Designing a nanobody against a LysR family transcriptional regulator

Target, a LysR family transcriptional regulator from Enterobacterales: MLANLEVKWLYDVIALEESRSFTLAAKARNISQSSFSRRIQSLEASLGFSIFDRSANPLQLTNRGKIFVGYARNMLDDMDFSDQPY

Starting nanobody, numbered sequentially along the chain: QVQLVESGGGLVQAGASLRLSCAASGSLRSILIFEMGWYRQAPGKQRELVAAINAFTDATNYADSVKGRFTISRDRAKNMVYLQMNSLKPEDTAVYYCNFRYFRGLSYEESWGQGTQVTVSS

Backbone model:
């Protein structure tokens, strides 16, 4: 059964999409590569589809992954504006 | 919230065809749909999957009892989902429900229509 998304997963997938490297993305997210990889795997398991094609070198997004990352980027843009102090 | 309205049900004789339609409306902004499908429920039975379509790839999945007779399709521009039902049998008699599975923001949601009755007489 699908569960709600967590904000950290949105940042995780964007970092991985931009760097195309689990090592670099984990560094950008300030966690170990193994923890980062497990978080991505957990997200993909929750969604029921792969976001990233790990067999590709360099790492590529799946077609479903491109749609999900676009969704994640839009959501974070909206939240960044909402977080501005007034 | 996505609102779903089914149409196209009715009373037909065995061997006939019907086409069900499902219209999605309401708050469609900022959602990510994963799956659209048709379920049915006959009196005294549990609701069962009839056909589903993956929103990203258009891959389809059918219950064994309807394979080769039913076809699910969709119109992306109109937010419509269809079920073409051919070679109808009395066993297909049920209320047919449309279902969308999606995220709204961070929240997982499912929407169901109110259903449309299909009755197949022998």
């Amino acid at each position: 059964m699908l569960a709600n998304l967590e904000v950290k997963w949105l940042y995780d997938v964007i970092a991985l999409e931009e760097s195309r490297s689990f090592t670099l993305a984990a560094k950008a997210r300030n966690i170990s590569q193994s923890s980062f990889s497990r978080r991505i795997q957990s997200l993909e398991a929750s969604l029921g589809f792969s976001i990233f094609d790990r067999s590709a070198n360099p790492l590529q997004l799946t077609n479903r992954g491109k749609i999900f990352v676009g969704y994640a980027r839009n959501m974070l843009d909206d939240m960044d504006f909402s977080d501005q102090p007034y | 919230q996505v609102q779903l309205v089914e149409s196209g049900g009715g009373l037909v004789q065995a061997g006939a065809s019907l086409r069900l339609s499902c219209a999605a409306s309401g708050s469609l902004r900022s959602i990510l749909i994963f799956e659209m499908g048709w379920y049915r429920q006959a009196p005294g039975k549990q609701r069962e999957l009839v056909a589903a379509i993956n929103a990203f790839t258009d891959a389809t999945n059918y219950a064994d009892s309807v394979k080769g007779r039913f076809t699910i399709s969709r119109d992306r521009a109109k937010n419509m989902v269809y079920l073409q039902m051919n070679s109808l049998k009395p066993e297909d008699t049920a209320v047919y429900y449309c279902n969308f599975r999606y995220f709204r923001g961070l929240s997982y949601e499912e929407s169901w229509g109110q259903g449309t009755q299909v009755t197949v007489s022998s």

All structures and binding outcomes described here were computed, not measured.

1. The complex formed with the binder bearing S30L and S107M was likely tighter than the starting one. In CDR1, Ser30 had only grazed the target's Tyr71, whereas Leu30 made a backbone hydrogen bond to it and packed against Asn74, Met75 and Asp78. In CDR3, Met107 settled against the target's Asn4, which serine had hardly reached. The binder's Arg29 also gained a salt bridge to Asp78. The larger side chains probably buried more surface, though their contributions could not be separated. This variant became the template.

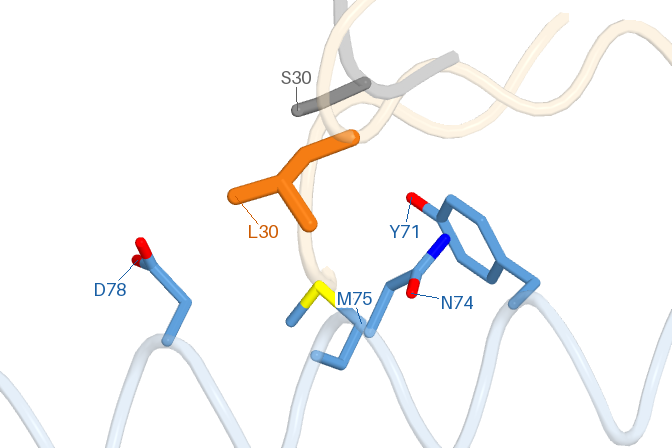
S30L beside target residues Tyr71, Asn74, Met75 and Asp78, with the old side chain gray, the new one orange and the target's residues blue. Only one of the repeated predictions is pictured each time, with dashes for its possible hydrogen bonds; only those that persist from model to model count as bonds in the text.

2. Our calculations indicated that Y108F, in CDR3, was neutral toward complex formation. Like tyrosine, Phe108 lay against the target's Leu2 and made a backbone hydrogen bond to Asn4. The hydroxyl appeared dispensable, and the template stayed as it was.

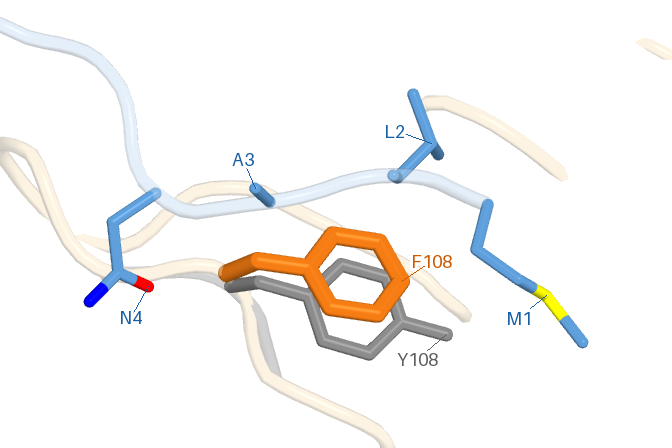
Y108F with target residues Met1 to Asn4.

3. With F103R and E110V in CDR3, binding was expected to fall sharply, and no reliable docking emerged. Phe103 had rested against the target's Leu5, Leu47 and Tyr71, while Glu110 had no lasting contact. Putting a charge into that hydrophobic patch was the likelier cause, but neither replacement was tested alone. Both were dropped.

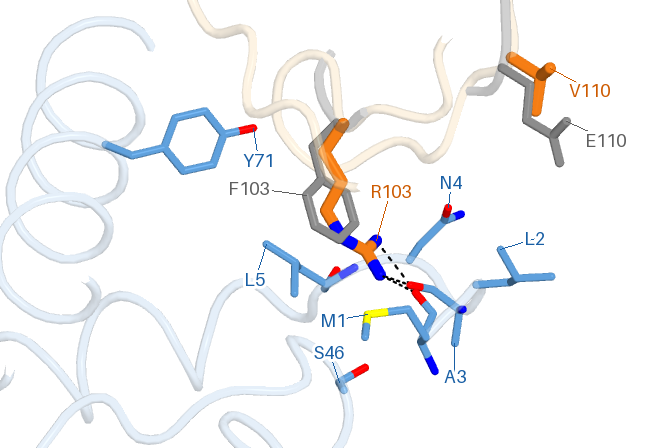
F103R and E110V, shown with target residues including Leu2, Leu5, Ser46 and Tyr71.

4. The complex with the L32Y binder was likely looser than with the template. Leu32, in CDR1, had packed against the target's Tyr71. Tyrosine also reached Asn74 and Met75 and hydrogen-bonded to Asp78, but the binder shifted. Its Phe56 gained contact with Tyr71, while Arg29 lost its salt bridge and Leu30 lost its hold on Tyr71 and Asn74. The ring seemed to win contacts at its neighbors' expense, so leucine stayed.

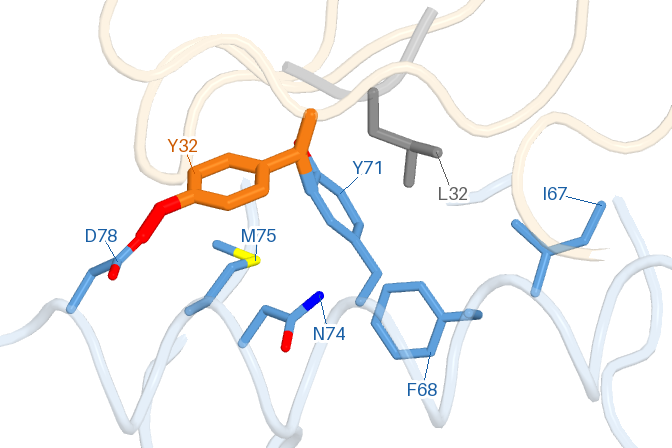
L32Y among target residues including Tyr71, Asn74, Met75 and Asp78.

5. Our calculations indicated that F56Y strongly disfavored complex formation. Phe56, in CDR2, had nestled against the target's Phe49, Arg64 and Ile67, but with tyrosine the binder could not be placed with confidence. The added hydroxyl may have found neither room nor a polar partner in this largely nonpolar site. The template was unchanged.

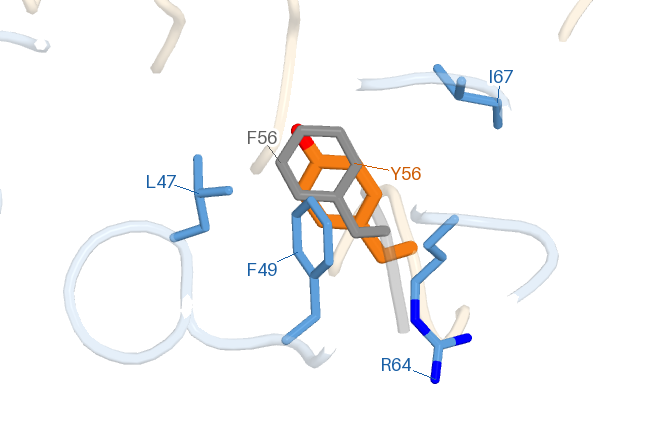
F56Y with target residues Leu47, Phe49, Arg64 and Ile67.

6. For the L106F variant, binding was expected to stay level with the template. Leu106, in CDR3, had made a backbone-to-backbone hydrogen bond with the target's Leu5 and packed against Leu5, Val7, Leu10 and Met75. Phenylalanine kept all this and added Glu6 and Met79, but the binder's Phe103 lost its backbone hydrogen bond to Tyr71. Gain and loss may have canceled, and leucine was retained.

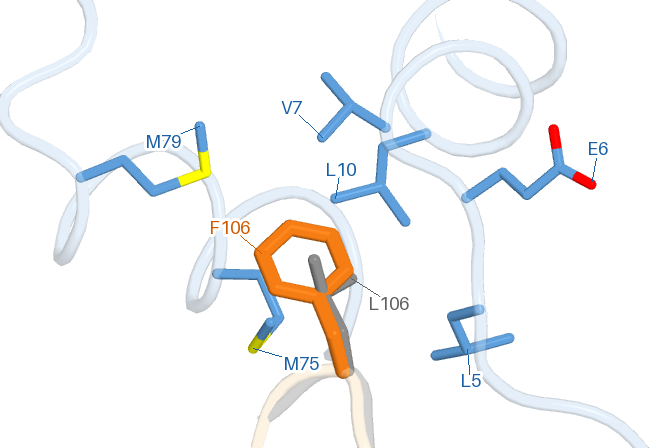
L106F among target residues Leu5, Glu6, Val7, Leu10, Met75 and Met79.

7. The binder bearing F34I likely formed a tighter complex than the template did. Phe34, in CDR1, had leaned on the target's Leu2, whereas Ile34 only brushed Phe49. The backbone hydrogen bond from the binder's Phe103 to the target's Tyr71 was lost as well, so the contacts did not explain the improvement. This variant became the template.

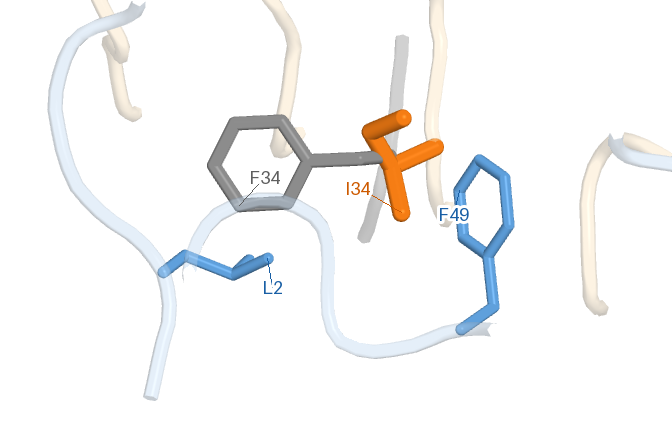
F34I with target residues Leu2 and Phe49.

8. Our calculations indicated that R29N disfavored complex formation. The binder's Arg29 had formed a salt bridge with the target's Asp78, which the short, uncharged asparagine scarcely touched. Losing the charge pair may have contributed, and arginine stayed.

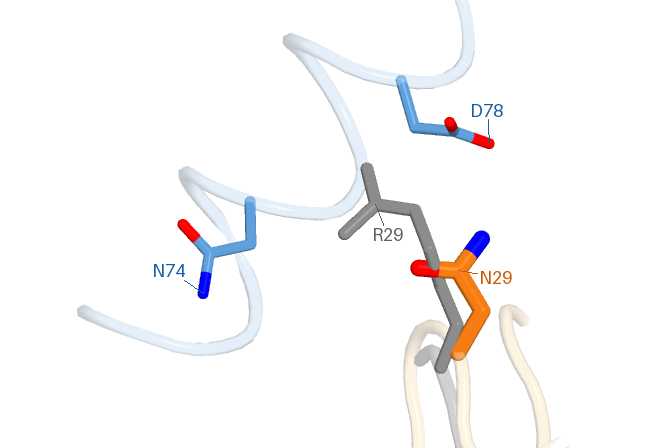
R29N near target residues Asn74 and Asp78.

9. With L106N, binding was expected to drop far below that of the template. Asn106 preserved the backbone pairing with the target's Leu5, added a hydrogen bond to the same backbone and still touched Leu5 and Met75, but it lost Leu10. The extra bond probably could not pay for burying an amide where leucine and phenylalanine had both been at home. The replacement was discarded.

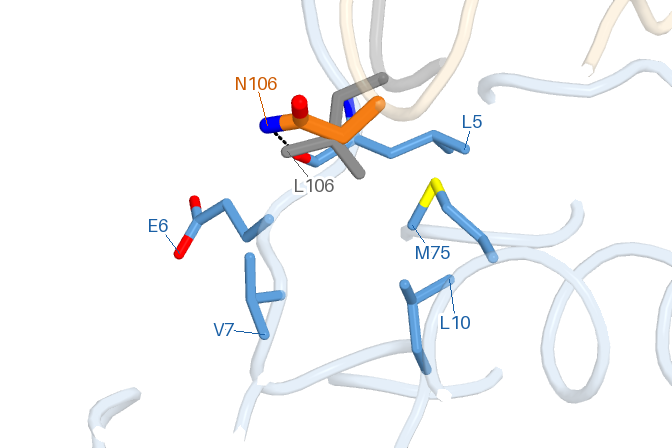
L106N among target residues Leu5, Glu6, Val7, Leu10 and Met75.

10. The complex carrying R29Y and F103Y was likely no different in strength from the template's. Tyr29 gave up the salt bridge and only skimmed the target's Asp78. Tyr103 kept the packing against Leu5, Leu47 and Tyr71, added Asn4, and hydrogen-bonded to the backbone of Ala3. One change may have offset the other, or both may have mattered little. Neither was carried forward.

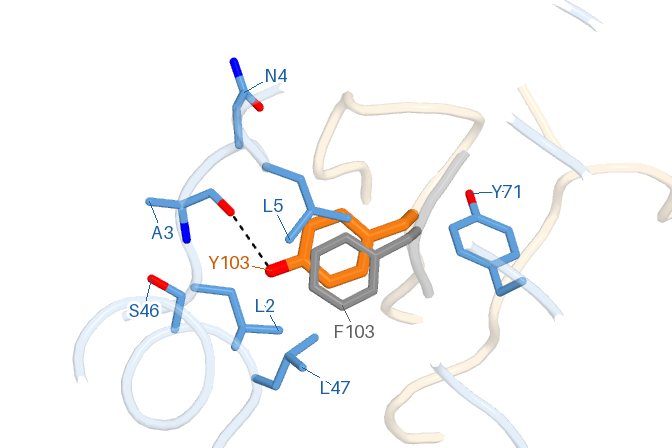
F103Y with target residues including Ala3, Asn4, Leu5, Leu47 and Tyr71.

11. Our calculations indicated that L32V weighed heavily against complex formation. Where the binder's Leu32 had packed against the target's Tyr71, valine left no dependable binding geometry. Shorter and branched close to the backbone, it may have failed to reach the ring or disturbed CDR1. Leucine was kept.

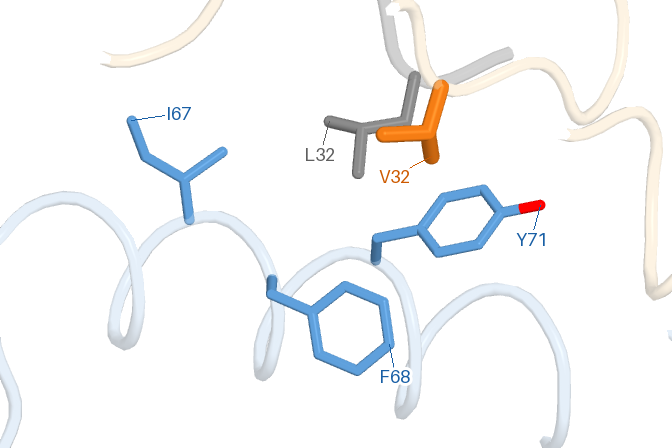
L32V with target residues Ile67, Phe68 and Tyr71.

12. For the Y108D variant, binding was expected to decrease steeply. Tyr108 had covered the target's Leu2 and Ala3. Aspartate kept the backbone hydrogen bond to Asn4 and the contact with Leu2, but lost Ala3. Since phenylalanine had been tolerated, this nonpolar surface probably suited a ring much better than a small, charged group. The template stood.

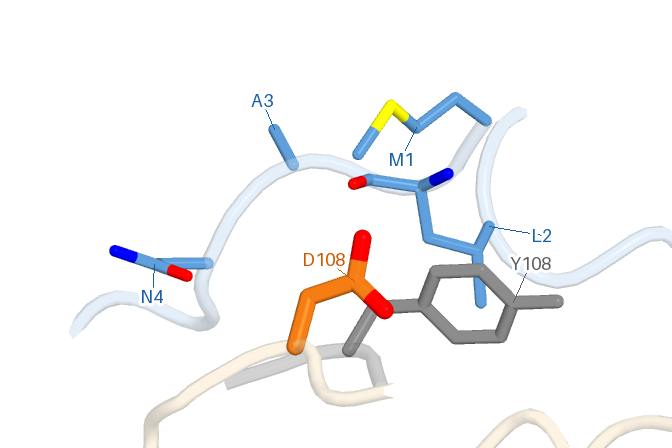
Y108D with target residues Met1 to Asn4.

13. The complex with the T57E binder was likely much tighter than with the template. Thr57, in CDR2, had made only glancing contact with the target's Arg64, whereas the longer, acidic glutamate formed a salt bridge with it. Elsewhere, the binder's Phe103 regained its backbone hydrogen bond to Tyr71 and Leu106 regained contact with Val7, suggesting that the charge pair helped seat the whole interface. This variant became the template.

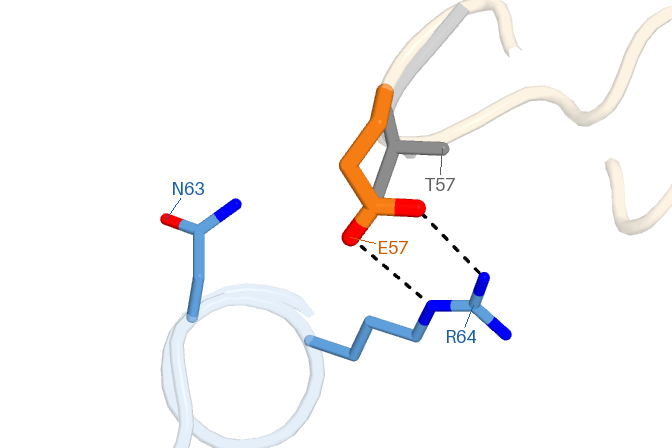
T57E with target residues Asn63 and Arg64.

14. Our calculations indicated that E57Y greatly disfavored complex formation. Tyr57 lay against the target's Arg64, but the salt bridge was gone. Together with the threonine result, this suggested that the position needed negative charge more than bulk. Glutamate stayed.

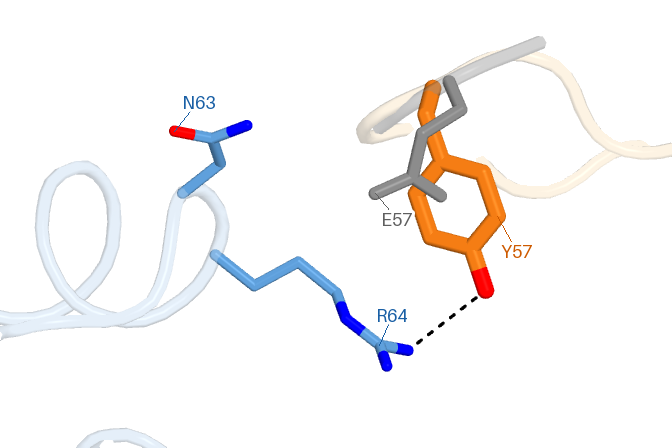
E57Y with target residues Asn63 and Arg64.

15. With R29Q, binding was expected to remain about level, although Gln29 lost the salt bridge to the target's Asp78 and made no persistent contact. That bridge therefore seemed dispensable, at least once the binder had Glu57, and its loss may not fully explain the asparagine result. The template kept arginine.

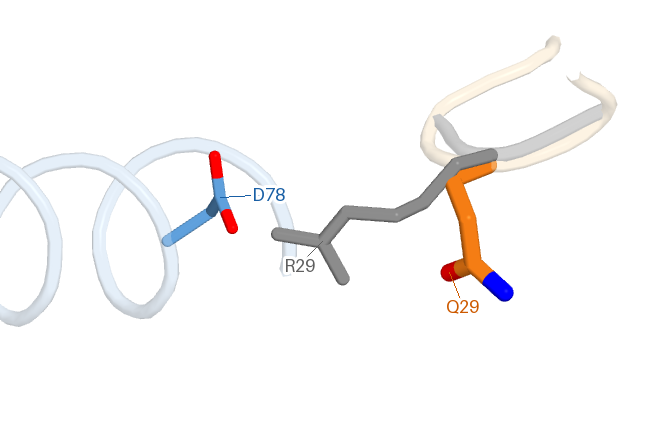
R29Q with the target's Asp78.

16. The complex bearing F56S and E57T was likely looser than the template's. Ser56 still touched the target's Arg64 but no longer reached Phe49 or Ile67, and Thr57 made no steady contact. Undoing the salt bridge could have accounted for the decline by itself, so the cost of removing the ring remained uncertain. Neither replacement was kept.

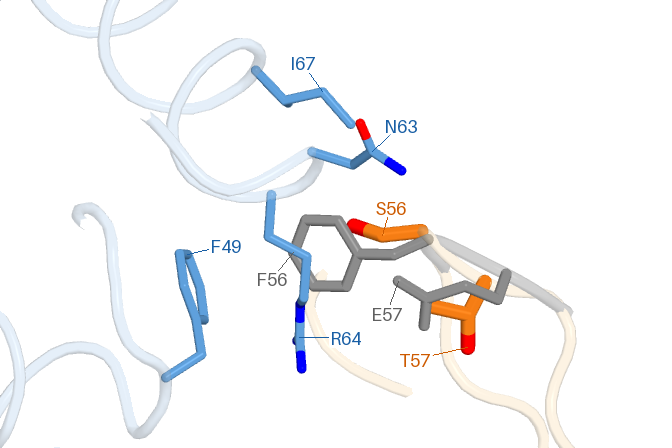
F56S and E57T with target residues Phe49, Asn63, Arg64 and Ile67.

17. Our calculations indicated that L32N strongly disfavored complex formation. Asn32 still met the target's Tyr71, but the binder moved. Its Ile34 now packed against Phe49, Asn54 against Ile67, and Glu35 formed a salt bridge with Arg64. Meanwhile Arg29 parted from Asp78, and Leu30 lost its hydrogen bond to Tyr71 and its contact with Asn74. As with tyrosine and valine, the result suggested that leucine's shape and nonpolar character held CDR1 in place, and leucine stayed.

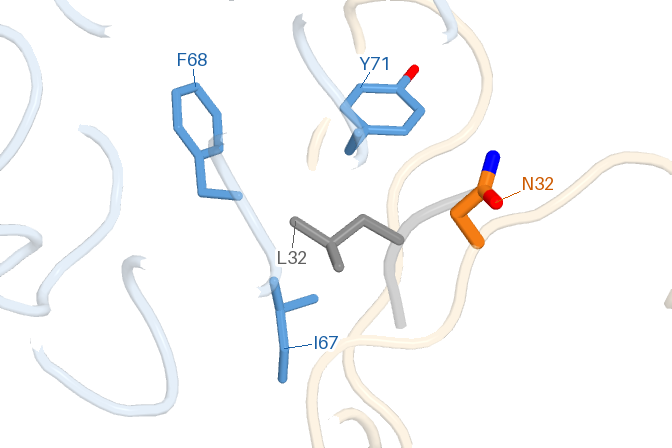
L32N with target residues Ile67, Phe68 and Tyr71.

The best design was variant 13, carrying S30L, F34I, T57E and S107M. It was predicted to bind far better than the starting nanobody, through a confidently modelled interface.

Final sequence: QVQLVESGGGLVQAGASLRLSCAASGSLRLILIIEMGWYRQAPGKQRELVAAINAFEDATNYADSVKGRFTISRDRAKNMVYLQMNSLKPEDTAVYYCNFRYFRGLMYEESWGQGTQVTVSS

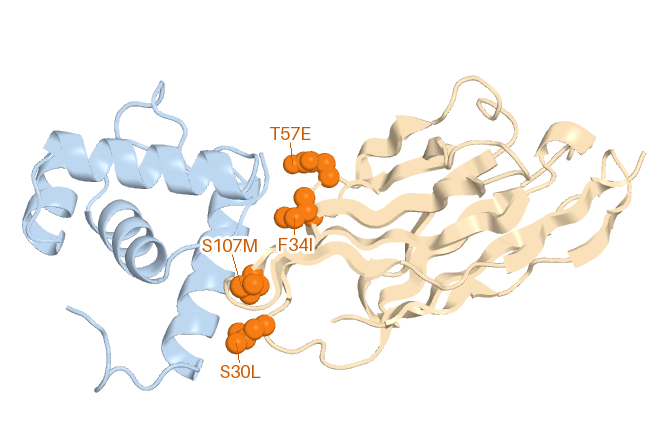
The final complex, with the target pale blue, the binder pale orange and the side chains that differ from the start as orange spheres.

For this target, the predictions favored hydrophobic packing around Tyr71 and Leu5, flanked by an acidic partner for Arg64. On the binder, that meant glutamate at 57, leucine at 32, an aromatic ring at 103 and 108, and leucine or phenylalanine at 106, where the backbone paired with the target's Leu5. Phenylalanine was preferred to tyrosine at 56, and isoleucine to phenylalanine at 34. Leu30 and Met107 were favored as a pair, while position 29 accepted glutamine as well as arginine.

The predictions argued against small polar or charged side chains at binder positions 32, 106 and 108, probably against charge at 103, and against either tyrosine or valine at 32. Additional contacts brought no predicted benefit when they shifted the binder and cost CDR1 its established grip.